Target, ribosomal protein L7/L12 from Solirubrobacter: MPPVLTIVDVGPRPADVIAAIDVVTDVGPRRAAELVEWLPAFVGRGLHAALAEVLREELQRAGAIVELREPPPPAPVVPSAAPTGESTVKLVDAGEDRLRVIKRVCTATGLTLREAKELVDAAPTVVASGLSTERAAALRHELESAGARVEAA

Starting design, a 90-residue minibinder: DRIERIVEILADSDDMSPDSMYIYASITWRLANPRALGMSLREFRRLLRDPEFRERVRRFFERLREEFSSPRARNMAQLLIWFLEDLRNQ

Predicted complex (target, then binder):
């Protein structure tokens, strides 16, 4: 379930509250103003968790009192771990979401961001070797979910 | 720092699709530049088609990257710089 913010009190700076809603949700200043005419106001419905957190921060900075209903915890992510096997993950093509692939390669391999970018830009290329079968499959899944074409062996 | 904290939060996002990168750049730009607060995402995306505006935004993120202390914020700023450079190549 996506996170939902509730504004309990607008506080002393309603224009700043309206601006925060508009900047993060892009509903427009008129719609943002309408949302806070009646409290408690439900805002940020359908936002990704990171955007909801930004909205909460900016609403609180503007002086509003807010309550946040948090989504369930995400499923465990595959941790970055030392290689312990014979499997290799080859990035064939980064796909349309190249920056997401770069970020995931950086996280999974421990490379610097620059090194991960160079690796992704050099595709087809090996991004990790010496992995267990389970680890290679997990990395393949993570990269494929970002839109990459991946081979694991 | 307000802007660094915002960029750190955005760095935790697992969604780096081009549509989301437009949103992240727009939020950061508009919050850091009070004259831009009334700019919609649609207007921001339209202005990014102008090479001069795109370069101004790219330099803004370069400045942020150099000012930020947090590695996560610096990396996110770098991803946003590369996003803007990728727009140049389209």

The site lies on the target's helices, where the nonpolar A20, V23, V24, A50, L51 and V54 sit among the charged D22, E53, E57, E58 and R61. Target loops add D26, V27, G28 and H48. The binder meets this surface mainly with its first two helices, while its fifth helix and part of a loop reach a second target patch, between D97 and K117. Nothing here is measured in a lab: every structure is modelled, and every effect is called from a computed assessment of the interface.

The first mutant carries four substitutions in the binder: I to E at position 9, L to I at 31, L to G at 37 and L to E at 41. Its interaction with the target is predicted to be strongly disfavoured, and it cannot be placed with confidence. In the starting design, I9 in the first helix rests on the target's A50, E53, V54 and E57, and L41 in the third helix lies against the target's D26. Both new glutamates would therefore face acidic residues. Repulsion is plausible, though the changes at 31 and 37 may contribute too.

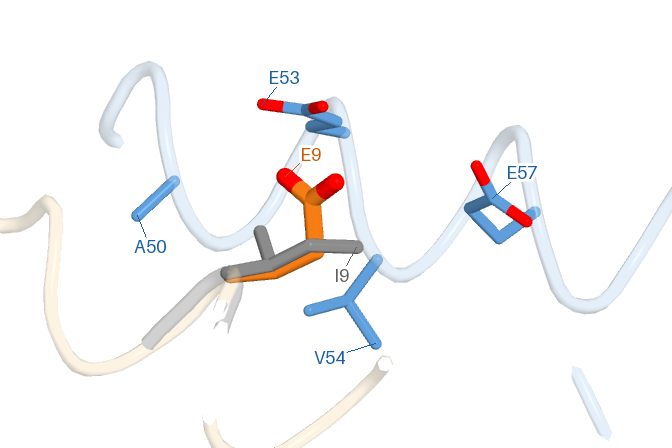
I to E at position 9, laid onto the earlier pose near A50, E53, V54 and E57, with the old side chain gray, the new one orange and the target's residues blue. Only one of the repeated predictions is pictured each time, with dashes for its possible hydrogen bonds; the text follows the consensus of the predictions, so the two can differ.

The next mutant pairs Y to A at position 24 with L to V at 31, both in the second helix. The predicted effect on binding, judged against the starting design, is a reduction. Y24 covers the target's L51, whereas alanine makes no lasting contact. L31 lies against the target's V23 and E58, whereas valine only grazes V23. Both side chains shrink, so lost packing is the likely cost, in unknown shares.

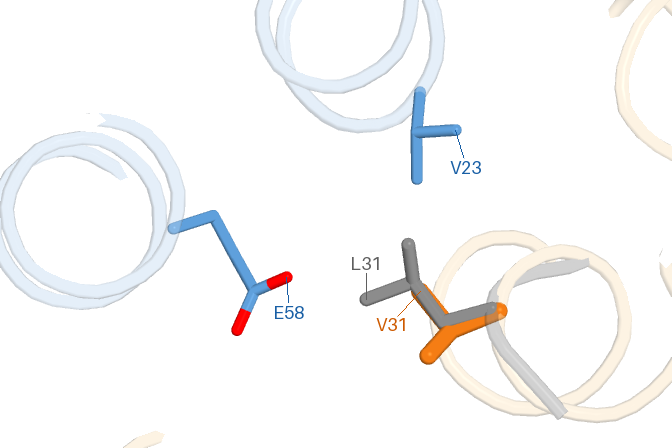
L to V at position 31, with the target's V23 and E58.

D to Q at position 15 presumably makes the binder superior to the starting design, and this mutant becomes the best design so far. In the loop after the first helix, D15 hydrogen-bonds to the target's H48 but also sits near the target's negative D97. The neutral glutamine rests against H48 instead. Relief of charge repulsion may explain the gain, which comes despite losing that hydrogen bond and a salt bridge from binder D14 to target R104.

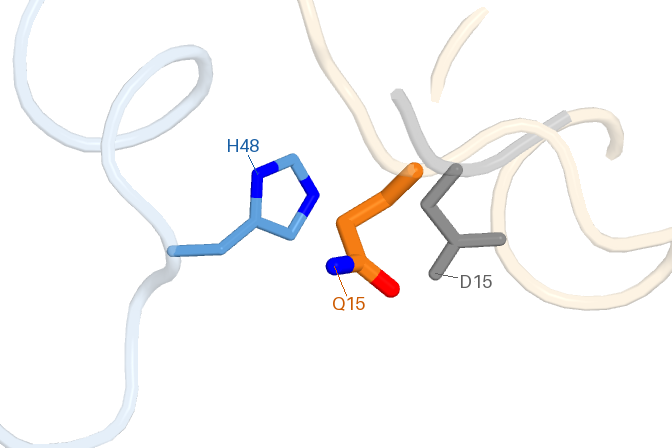
D to Q at position 15, with the target's H48.

For I to A at position 9 with L to M at 41, we'd expect weaker binding than for the best design so far. Alanine reaches the target's E53 but not A50, V54 or E57, and a salt bridge from binder R5 to target E53 disappears. M41 keeps the backbone hydrogen bond to the target's D26 and adds some packing there. The contacts point to position 9, although the pair does not isolate it.

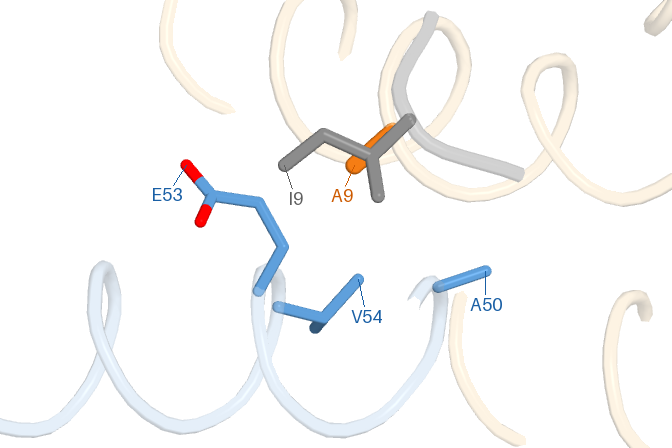
I to A at position 9, with the old binder laid onto the new pose beside the target's A50, E53 and V54.

Next come R to K at position 2, Q to M at 15, L to I at 41 and R to K at 42. Against the best design so far, the predicted advantage lies heavily with the existing design. Yet K2 preserves the salt bridge to the target's E58, M15 still meets H48, and I41 still bonds through its backbone to D26. Position 42 has no stable contact either way. Binder I9 slips off the target's A50, while other contacts are gained, so the contacts do not explain a loss this large.

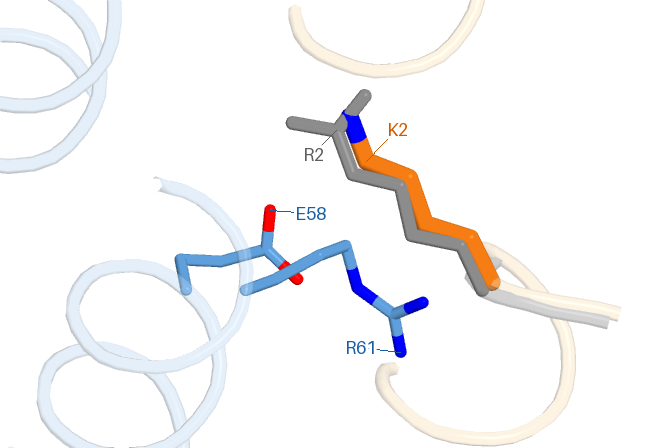
R to K at position 2, with the old binder laid onto the new pose beside the target's E58 and R61.

With I to T at position 6, L to R at 10, I to L at 27 and L to V at 37, the modelled hold on the target is far looser than that of the best design so far. No reliable pose emerges. Binder I6 and L10 normally share the target's V54, and binder I27 covers the target's V23 and V24. Bringing a hydroxyl and a charge onto this nonpolar surface is probably costly, but no single substitution can be blamed.

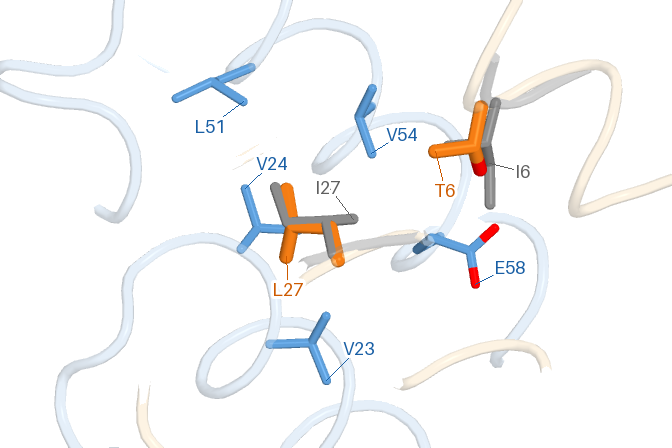
I to L at position 27 and I to T at 6, laid onto the earlier pose near the target's V23, V24, L51, V54 and E58.

Under I to K at position 9, interaction with the target is predicted to be disfavoured relative to the best design so far. Lysine forms a salt bridge with the target's E57 and still lies along E53 and V54. However, it gives up A50, and binder R5 loses its bridge to E53. Even among glutamates, a complementary charge seems not to replace isoleucine's fit.

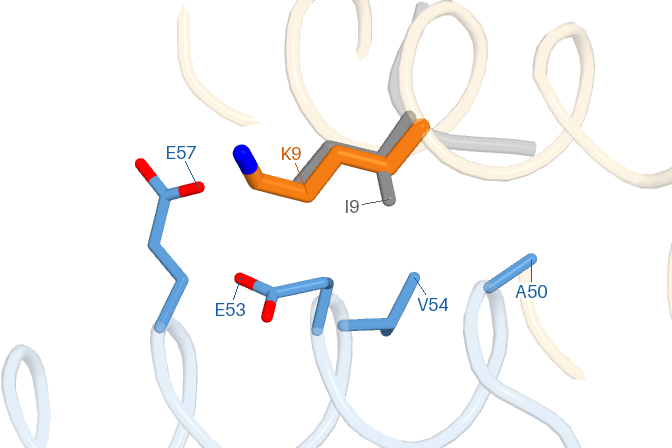
I to K at position 9, with the target's A50, E53, V54 and E57.

The computed effect of L to F at position 31 with Q to E at 78 is an improvement, giving a new best design so far. The phenylalanine keeps leucine's contacts with the target's V23 and E58 and extends to A20 and V24. The pose shifts, and the bridge from binder R5 to target E53 goes here too, so it appears dispensable. Position 78, in the fifth helix, is by now clear of the target with either residue. The ring's wider nonpolar coverage is the likelier cause, though it is not tested alone.

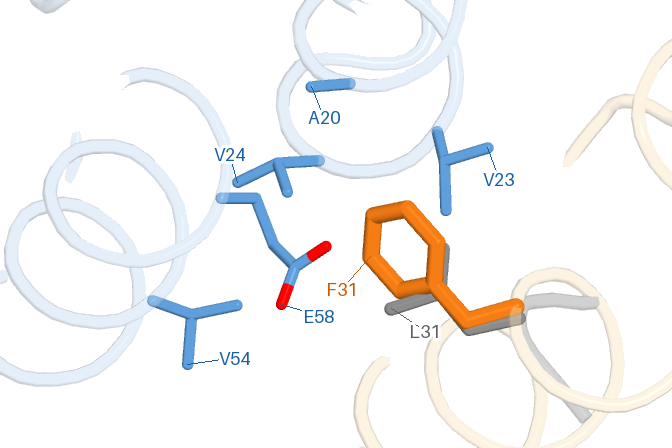
L to F at position 31, with the target's A20, V23, V24, V54 and E58.

Combining I to T at position 23, P to R at 34, S to R at 40 and R to I at 58 presumably makes the binder superior to the best design so far, and all four are carried forward. In the loop before the third helix, S40 only brushes the target's D26. Arginine forms a salt bridge with it, hydrogen-bonds to its backbone and lies against both D26 and G28. A long, positive side chain suits this acidic loop and may account for the gain, though the others could share in it. Binder T23 keeps the contact with the target's L51, and binder positions 34 and 58 stay off the interface.

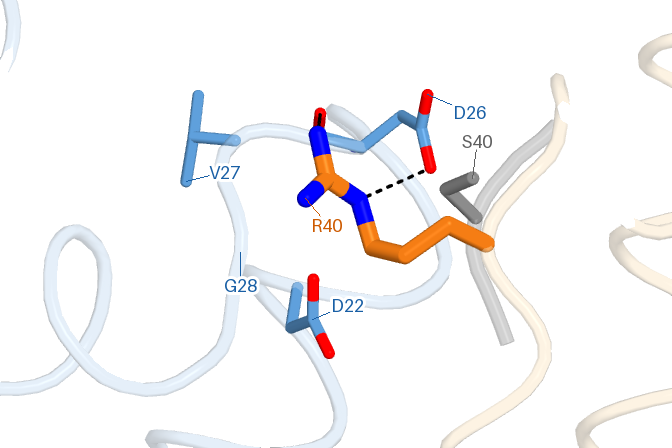
S to R at position 40, with the target's D22, D26, V27 and G28.

For T to V at position 28 with R to E at 42, we'd expect binding on par with the best design so far, which stays unchanged. Neither position, in the second and third helices respectively, touches the target consistently before or after.

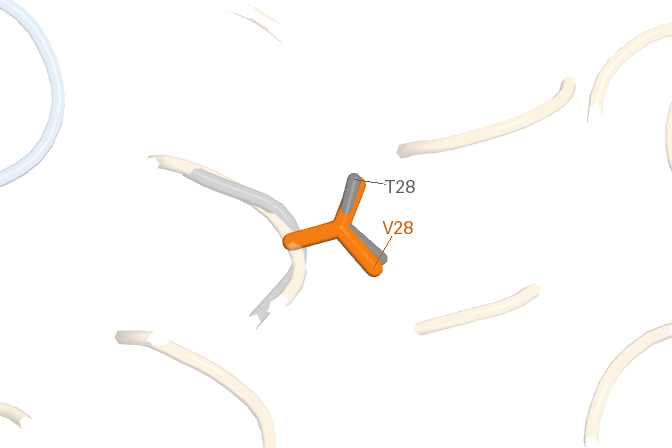
T to V at position 28, with no target residue close enough to draw.

I to V at position 9, set against the best design so far, leaves a large predicted advantage with isoleucine. Valine is just one carbon smaller, yet it keeps only the target's E53 and V54, losing A50 and E57. Binder R5 also stops packing against E57. New hydrogen bonds, from binder S13 to target H48 and from binder R30 to the backbone of target V23, do not compensate. Like lysine and alanine, valine misses A50, which suggests that both reach and shape matter here.

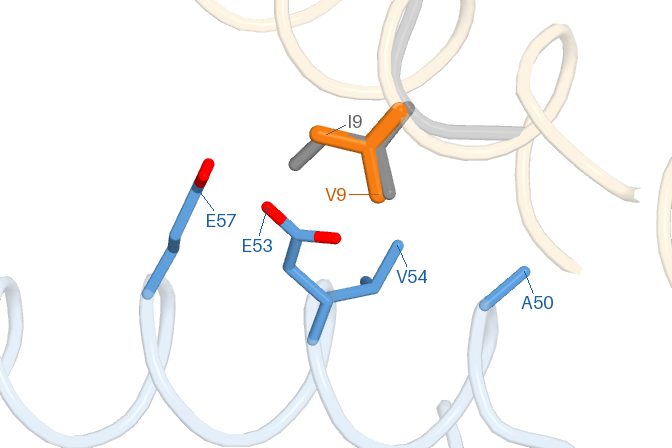
I to V at position 9, with the target's A50, E53, V54 and E57.

With F to H at position 31 and L to K at 41, the predicted hold is much looser than that of the best design so far. Histidine gains a hydrogen bond to the target's E58 and keeps V23, but leaves A20 and V24. K41 retains the backbone bond to the target's D26 without forming a salt bridge. A smaller, polar ring probably suits the nonpolar patch poorly, although the lysine may also play a part.

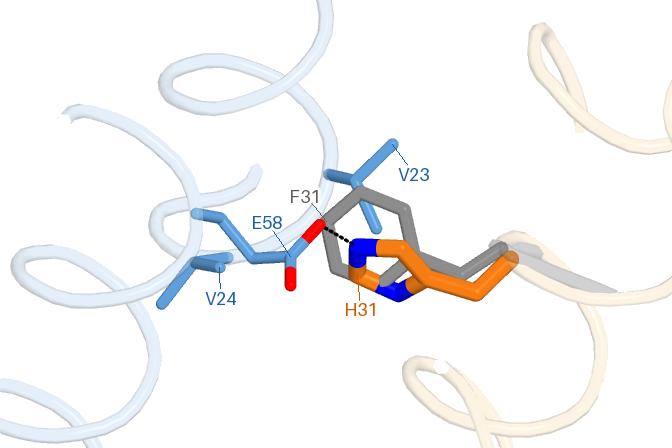
F to H at position 31, with the old binder laid onto the new pose beside the target's V23, V24 and E58.

Under D to E at position 86, the interaction is predicted to be unaffected, and the substitution is not kept. In the starting design this fifth-helix residue pairs with the target's R98, but in the best design so far it has no stable partner, and the longer glutamate finds none.

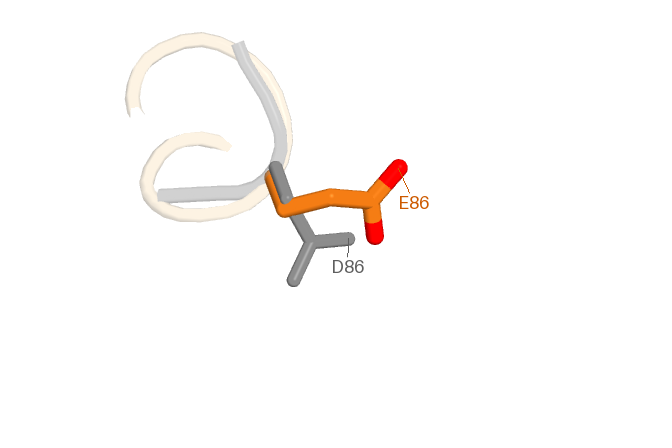
D to E at position 86, with no target residue close enough to draw.

The computed effect of R to E at position 42 alone is neutral, so the arginine stays. Neither side chain engages the target, which may be why even a charge reversal passes unnoticed.

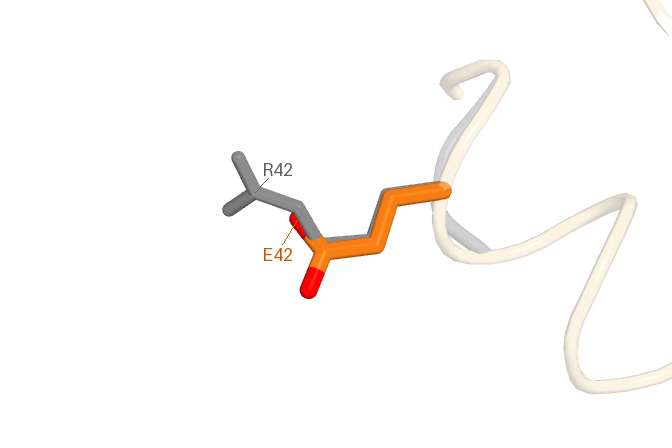
R to E at position 42, with no target residue close enough to draw.

R to E at position 2 with I to V at 9 presumably makes the binder far inferior to the best design so far. At the start of the first helix, the salt bridge to the target's E58 gives way to two neighbouring negative charges, and valine again misses A50 and E57. Since valine alone brings a large predicted loss, the cost of the charge reversal cannot be read from this mutant.

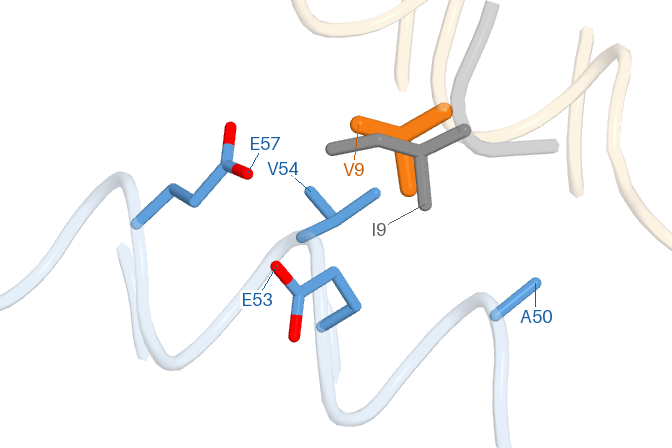
I to V at position 9, with the target's A50, E53, V54 and E57.

For I to Y at position 27, we'd expect much weaker binding than for the best design so far. The isoleucine sits on the target's V23 and V24, whereas the tyrosine mutant has no dependable pose. There is probably too little room for a bulky ring with a hydroxyl, even though position 31, one helical turn away, accommodates phenylalanine against the same valines.

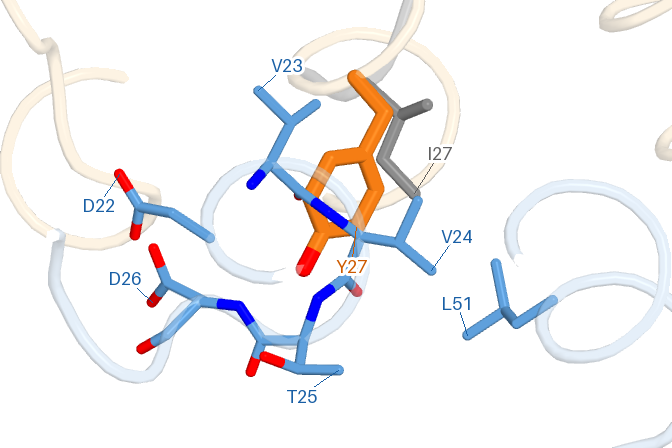
I to Y at position 27, laid onto the earlier pose near the target's D22, V23, V24, T25, D26 and L51.

T to V at position 28 on its own, against the best design so far, is a predicted tie and is not kept. Swapping a hydroxyl for a methyl preserves the shape, and neither residue makes steady contact with the target.

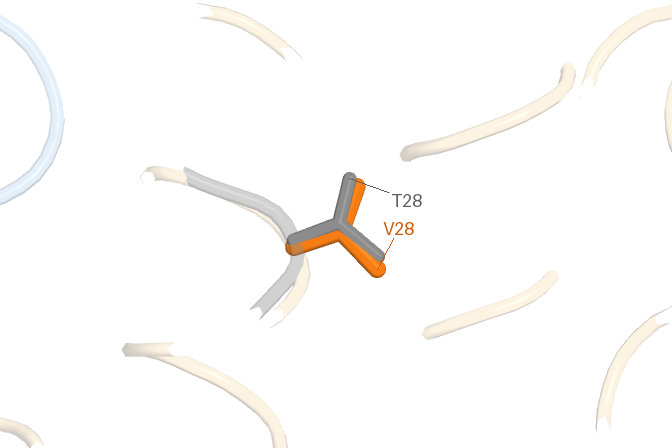
T to V at position 28, with no target residue close enough to draw.

The best design overall carries Q15, T23, F31, R34, R40, I58 and E78 in place of the starting residues. It is predicted to bind far better than the starting design, with a confidently modelled interface that no longer includes the second patch.

Final design: DRIERIVEILADSDQMSPDSMYTYASITWRFANRRALGMRLREFRRLLRDPEFRERVIRFFERLREEFSSPRARNMAELLIWFLEDLRNQ

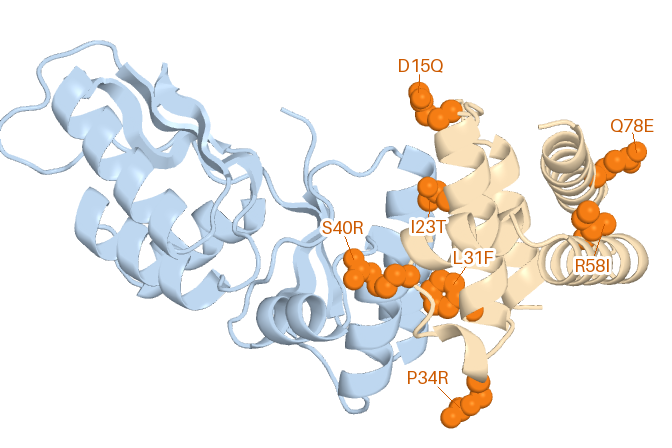
The final complex, with the target pale blue, the binder pale orange and the side chains that differ from the start as orange spheres.

The predictions favour a binder that covers this target's nonpolar surface with closely fitted side chains. The clearest preferences are isoleucine at position 9, spanning the target's A50, E53, V54 and E57, and isoleucine over tyrosine at 27, on the target's V23 and V24. With less direct evidence, they favour phenylalanine at 31, reaching the target's A20 and V24, nonpolar I6 and L10 on the target's V54, and Y24 on the target's L51 and H48.

Around that core, the favoured design has neutral glutamine at 15 beside the target's H48, and arginines facing the target's acids: R2 to E58, R5 to E57, R30 to D22 and D26, and R40 to D26. Position 41 reaches the target's D26 through its backbone, while the substitutions tried at 28, 42 and 86 make little difference. The models argue against shortening or charging position 9, putting a bulky ring at 27, and trading nonpolar packing for an extra hydrogen bond or salt bridge.